# Mutations in a minibinder against a DUF4367 domain-containing protein

The target was a DUF4367 domain-containing protein from Compostibacillus humi.

Target sequence: MDKAKEIFQDETPVNVNYEAEDFSLYVPKRFDINSADEHNVILQDGDQKYIVFYNELEDSRSKLHYNEAKTIGTLAFEAFEDEGKFGYIRIMPDEGEGYEIQVGIGGVKITTLTKKGNMEKDAEEMMNIAKSIVANS

Starting binder sequence: SKENARLFKILAEQDRKFLEELGKRKGLSEEEVRELLYRYLSRFRPDFVDKGDLTEEEFEEIVRE

Structure prediction before any mutation:
């Protein structure tokens, strides 16, 4: 949680390195880039998949995904806001001893299912990816 | 894996909500929205079905909900 907030607040630019159909993003070297459409890119690290969702109908300050993310049984749910963007992180239980992490910035949402030992690293990388996303010209 | 199968369900529900809203804004029928959803999610067959996270039957069931 604290690391996700630090990444959200960090003003250092995150440079894109991959161009999807309607948006571009930063993809860390450890990830493979799998299938994509106009609104989603699937990233993969080993067996673990990440859904990167780009909602072109919403801008960087949108609270739509945050409001939709409200639910019973969250383990952590925290919002972040600055002058130009609105962000959040939500952690939910998954089946067994697993967890669902969702990170959002405006119209961007990234989701994965993970284990406790990977959660901090996943949250950091997901926030970096989310803040990098820009619409294609 | 079971995790990736559950992740696909999350993707499908996310896309469904998005396309329903897009359809309202563009005046699309419910059938037109369903067809778009099927087309969009079918692009992920290589990732989820061909790699063994889902059977073709499980994929169709989730998409046609």
């Amino acid at each position: 949680m604290d690391k996700a907030k630090e990444i959200f607040q960090d003003e250092t630019p995150v440079n894109v390195n991959y161009e999807a159909e309607d948006f571009s993003l930063y993809v860390p070297k450890r990830f493979d880039i799998n299938s994509a459409d106009e609104h989603n890119v699937i990233l993969q690290d080993g067996d673990q998949k990440y859904i990167v969702f780009y909602n072109e109908l919403e801008d960087s300050r949108s609270k739509l995904h945050y409001n939709e993310a409200k639910t019973i049984g969250t383990l952590a749910f925290e919002a972040f806001e600055d002058e130009g963007k609105f962000g959040y992180i939500r952690i939910m239980p998954d089946e067994g001893e697993g967890y669902e992490i969702q990170v959002g910035i405006g119209g961007v949402k990234i989701t994965t299912l993970t284990k406790k030992g990977n959660m901090e690293k996943d949250a950091e990388e997901m926030m970096n990816i989310a803040k990098s996303i820009v619409a294609n010209s | 894996s079971k995790e990736n199968a559950r992740l696909f369900k999350i993707l499908a529900e996310q896309d469904r909500k998005f396309l329903e809203e897009l359809g309202k804004r563009k005046g699309l029928s419910e059938e037109e929205v369903r067809e778009l959803l099927y087309r969009y999610l079918s692009r992920f067959r290589p990732d989820f079905v061909d790699k063994g996270d889902l059977t073709e039957e499980e994929f169709e069931e989730i998409v046609r909900e």

All structures and binding effects described here were computed, not measured.

## Step 1: F48M

F48M left predicted affinity about where it was, and the starting sequence remained the working design. In the binder's second helix, F48 had rested against target I42 and K49. Methionine reached only K49, which suggested that the aromatic ring was not essential.

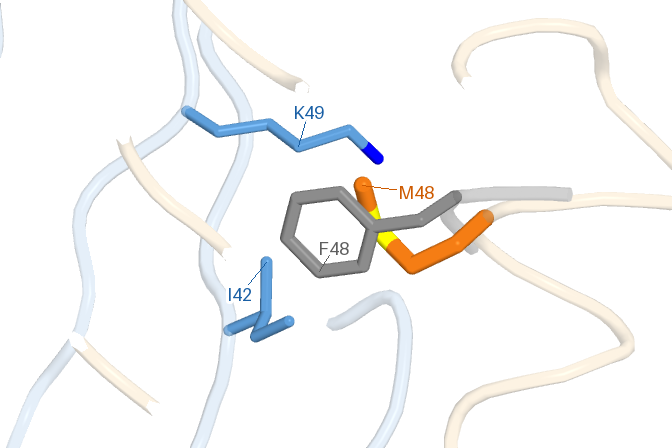
F48M beside target I42 and K49, with the old side chain gray, the new one orange and target residues blue. These views use one predicted model apiece and draw its polar contacts as dashes; only those that persist from model to model count as bonds in the text.

## Step 2: R6Y, D15S and R25H

The model indicated that R6Y, D15S and R25H together weakened the interface, and they were dropped. In the first helix, Y6 exchanged arginine's salt bridges to target D94 and E95 for packing against target L113. S15 lost a hydrogen bond to target N40, and H25 lost contact with target L57. Removing a positive charge beside acidic residues was one plausible cost.

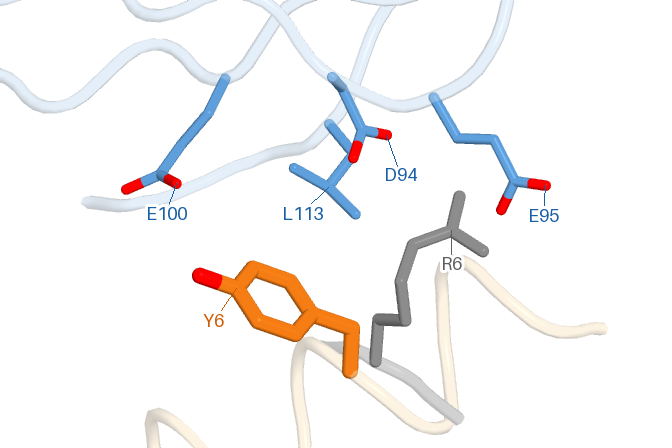
R6Y with target D94, E95, E100 and L113.

## Step 3: L7N and Q14R

L7N with Q14R was predicted to impair binding severely and was discarded. L7 had nestled among target K49, I51, T111, T112 and L113, while Q14 had hydrogen-bonded to target N40 and touched F53 and K109. The variant could not be placed reliably on the target. A polar group in leucine's largely nonpolar site, or a positive charge beside target K109, could have been responsible.

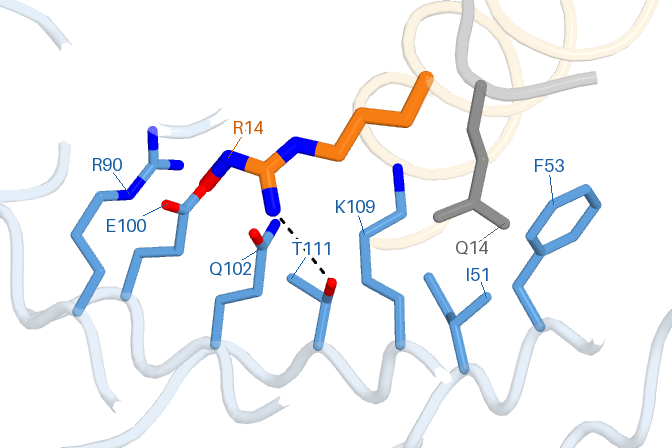
Q14R with nearby target residues, including F53, E100 and K109.

## Step 4: Y40L and D47Q

With Y40L and D47Q included, the binder was expected to underperform the working design, so neither was kept. L40 touched target D37 instead of H39. Q47 retained a hydrogen bond to target N34 but lost those that aspartate had made to target S35 and K49. The two effects could not be separated.

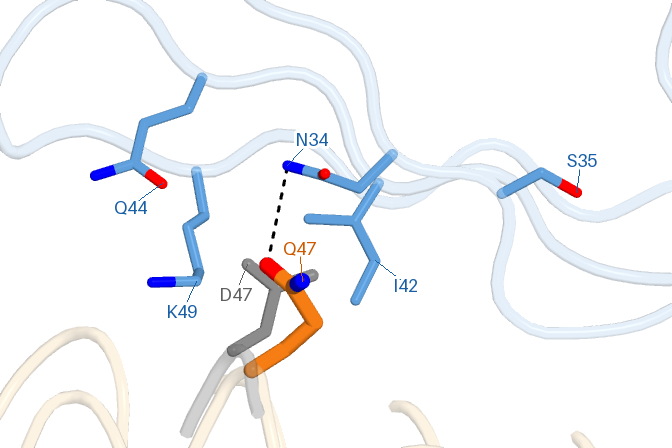
D47Q with target N34, S35, I42, Q44 and K49.

## Step 5: L7V, L11F and R43Y

L7V, L11F and R43Y were flagged for a large predicted affinity loss and set aside. The shorter V7 reached only target I51 and L113, while F11 kept leucine's partners, target N40 and I51. Y43 gave up salt bridges to target E21 and E38. Both thinner packing and lost charge pairing may have contributed.

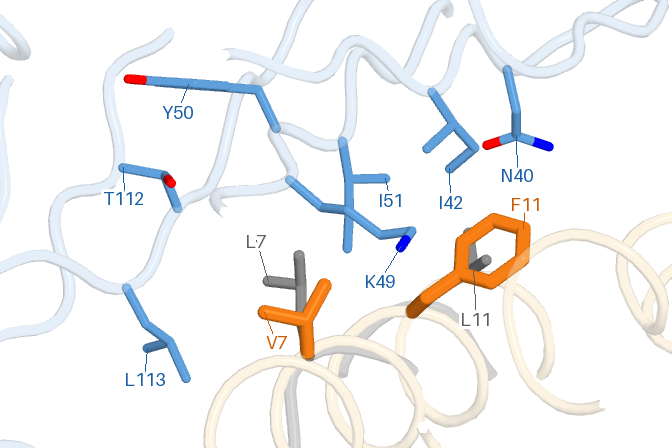
L7V and L11F amid target residues including N40, I51 and L113.

## Step 6: Q14S, D15L and F18Y

The variant with Q14S, D15L and F18Y was predicted to enhance affinity and became the working design. S14 stayed against target F53 and hydrogen-bonded to target K109 instead of N40. L15 lay against target H39, replacing an aspartate that had bonded to N40 but sat near the like-charged target D37. Y18 preserved the ring's contacts with target H39, F53, N55 and L57 and added a hydrogen bond to E56. Relieved repulsion and new hydrogen bonds could both have helped.

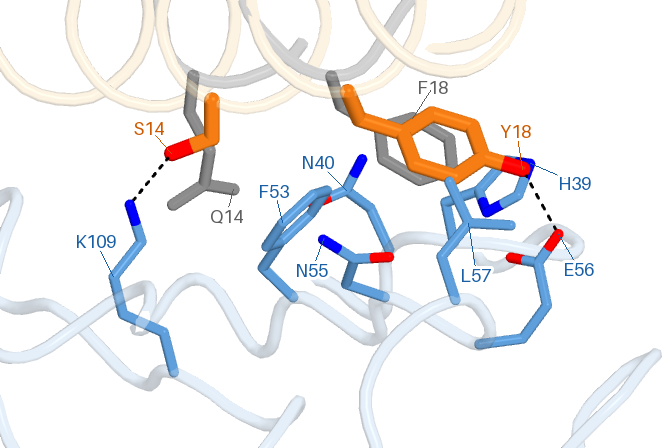
F18Y and Q14S with target residues including H39, F53, E56 and K109.

## Step 7: F48Y and D53Q

Predicted affinity declined with F48Y and D53Q, and the step 6 design stood. Y48 touched target I42 but no longer K49. In a binder loop, Q53 replaced a salt bridge to target K49 with a hydrogen bond. Both mutations therefore appeared to loosen the hold on that lysine.

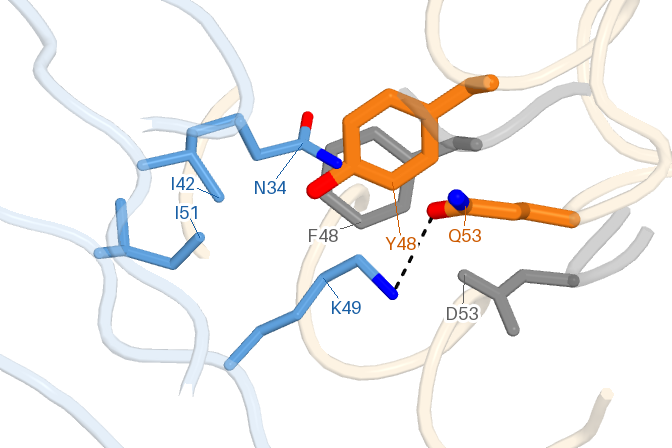
F48Y and D53Q with target N34, I42, K49 and I51.

## Step 8: S14Q, K17P and R39E

In the model, S14Q, K17P and R39E greatly weakened the interface, and they were not adopted. Q14 still touched target K109 but lost serine's hydrogen bond to it. Binder K17 had only grazed target E68, and neither P17 nor either residue at position 39 made a lasting contact. Proline lacks the backbone NH that a helix needs, so it may have disturbed the first helix.

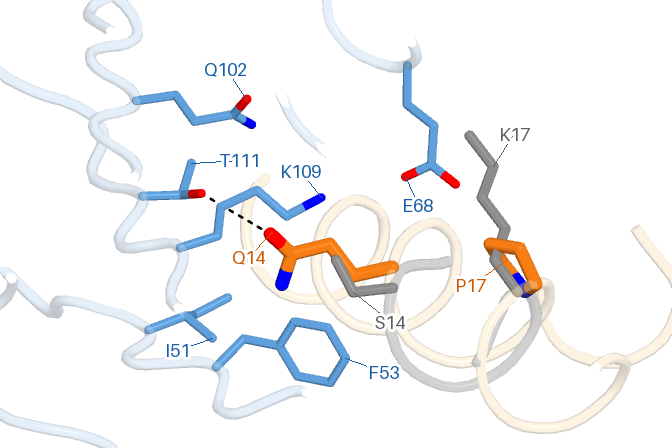
S14Q and K17P with target residues including F53, E68 and K109.

## Step 9: R6H and D47Q

R6H with D47Q was probably a wash for predicted binding, leaving the working design unchanged. H6 replaced arginine's salt bridges with a hydrogen bond to target D94 and packing against L113. Q47 touched target N34 and S35 but lost aspartate's hydrogen bonds. The new packing may have offset these losses, and D47Q, also present in step 4, was evidently not always costly.

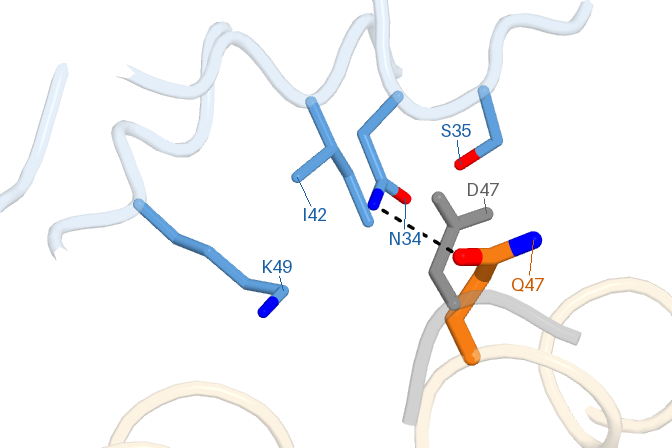
D47Q with target N34, S35, I42 and K49.

## Step 10: R6K

With R6K alone, the binder was expected to outbind the working design, and the mutation was carried forward. Lysine formed salt bridges with target D94 and E100, rather than D94 and E95, and also lay against target L113. Of the residues tried here, only lysine combined charge pairing with that nonpolar contact, which may explain the gain. Elsewhere, binder K2 paired with target E95, while binder D53 lost its bridge to target K49.

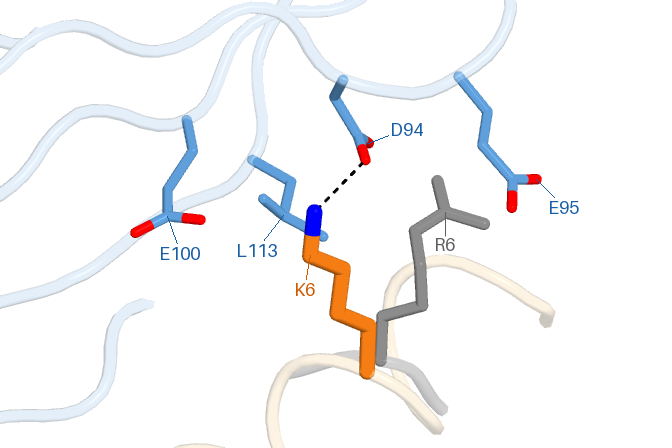
R6K with target D94, E95, E100 and L113.

## Step 11: E20R and D47E

E20R and D47E registered a predicted affinity gain, and both entered the working design. Position 20 made no persistent target contact before or after. E47 kept aspartate's contact with target I42, hydrogen-bonded to N34 instead of S35, and formed a salt bridge with K49. The longer acidic side chain offered the more visible explanation, but it was not tested alone.

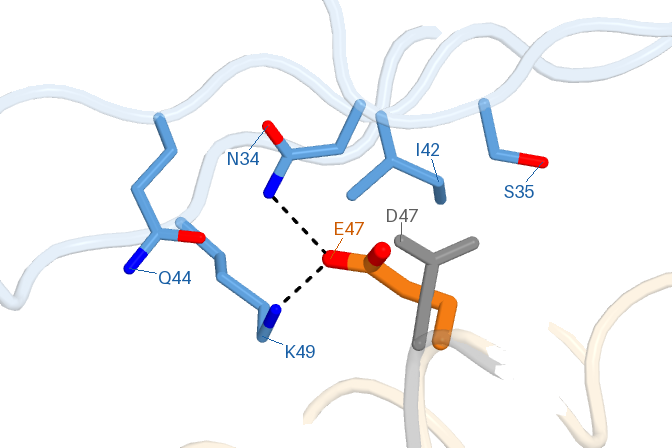
D47E with target N34, S35, I42, Q44 and K49.

## Step 12: E3K

E3K was predicted to preserve affinity and was not taken up. Both side chains rested against target L113, suggesting that their carbon portions mattered more than their charge.

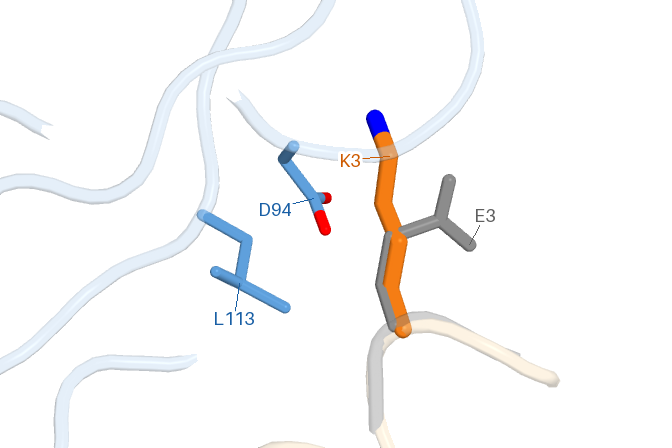
E3K with target D94 and L113.

## Step 13: Y18E, F44Y and F48V

Predicted affinity fell steeply with Y18E, F44Y and F48V, which were rejected. No dependable binding arrangement emerged. Y18E removed a well-packed ring and introduced an acid near target E56. F44Y added a hydroxyl to a ring that had lain against target S35, D37, N40 and I42, and F48V shortened the side chain facing target I42 and K49. Any of these could have contributed.

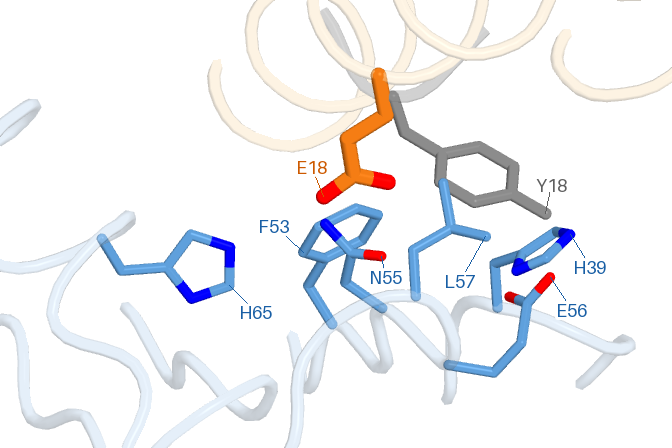
Y18E, laid onto the earlier design's pose, with target residues including H39, F53, E56 and L57.

## Step 14: L11I

The model found the interface about as strong with L11I, and leucine was retained. Isoleucine kept the contact with target I51 but lost N40, while binder L7 slipped away from target T111 and T112. These losses carried no clear predicted penalty.

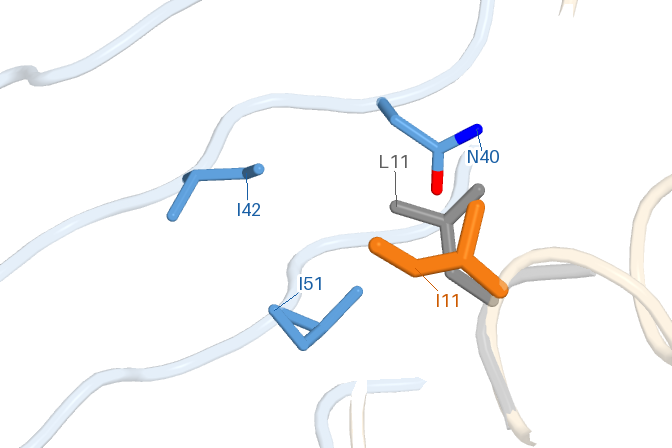
L11I with target N40, I42 and I51.

## Step 15: L11V, L15I and F44R

L11V, L15I and F44R were a probable impairment in the model and were left out. V11 touched only target I51, as I11 had, and I15 kept leucine's contacts with target H39 and F53. R44 gained a salt bridge to target D37 and a hydrogen bond to S35 but lost the ring's packing against N40 and I42. The polar gains apparently did not make up for reduced packing across the variant.

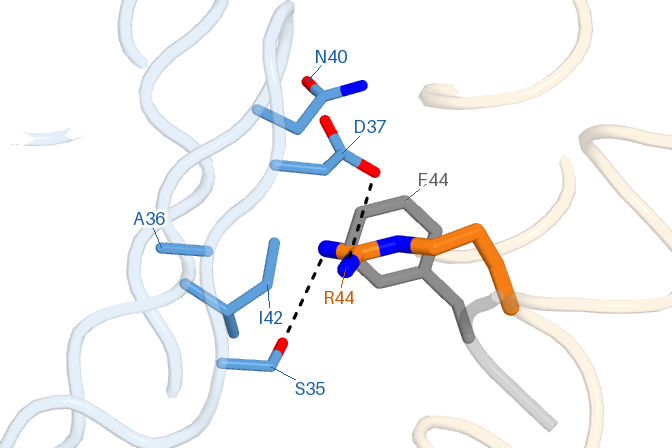
F44R with target S35, A36, D37, N40 and I42.

## Step 16: L7I and E21L

Carrying L7I and E21L, the binder was expected to trail the working design, so both were dropped. I7 kept target K49, I51 and L113 but lost T111 and T112. L21 gave up glutamate's contact with target L57 and merely brushed L64. As with valine, branching near the backbone may have suited position 7 poorly.

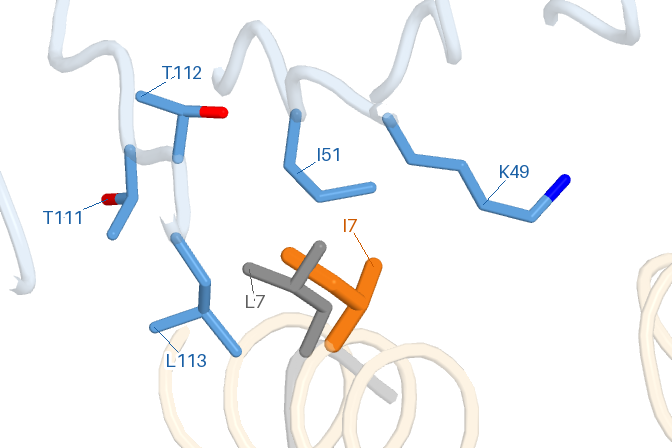
L7I with target K49, I51, T111, T112 and L113.

## The resulting design and the target's preferences

The best design overall came from step 11 and carried R6K, Q14S, D15L, F18Y, E20R and D47E. Its predicted binding was far better than that of the starting binder, and its interface was modelled with confidence.

Final binder sequence: SKENAKLFKILAESLRKYLRELGKRKGLSEEEVRELLYRYLSRFRPEFVDKGDLTEEEFEEIVRE

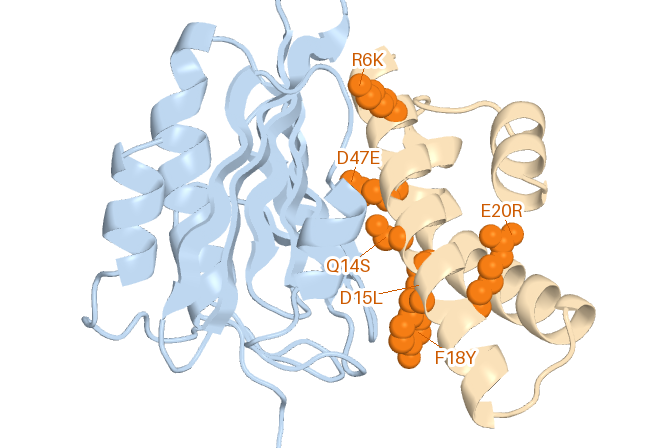
The final complex, with the target pale blue, the binder pale orange and side chains that differ from the start as orange spheres.

The predictions favored a largely nonpolar face laid across the target's strands and adjoining loops. That meant leucine at binder position 7 against target I51 and L113, leucine or isoleucine at 11, and leucine at 15 beside target H39 and F53. Tyrosine at 18 covered target F53 and L57 while bonding to E56. In the second helix, phenylalanine at 44 and phenylalanine or methionine at 48 covered the patch around target I42 and K49.

Around this face, the favored design paired lysine at 6 with target D94 and E100, serine at 14 with K109, arginine at 43 with D37 and E38, and glutamate at 47 with K49. Position 3 tolerated either charge.

The predictions disfavored variants that replaced L7, exchanged the rings at 18 or 44 for charged side chains, or put proline in the first helix. Each of those changes came with other mutations, so its individual cost remained uncertain.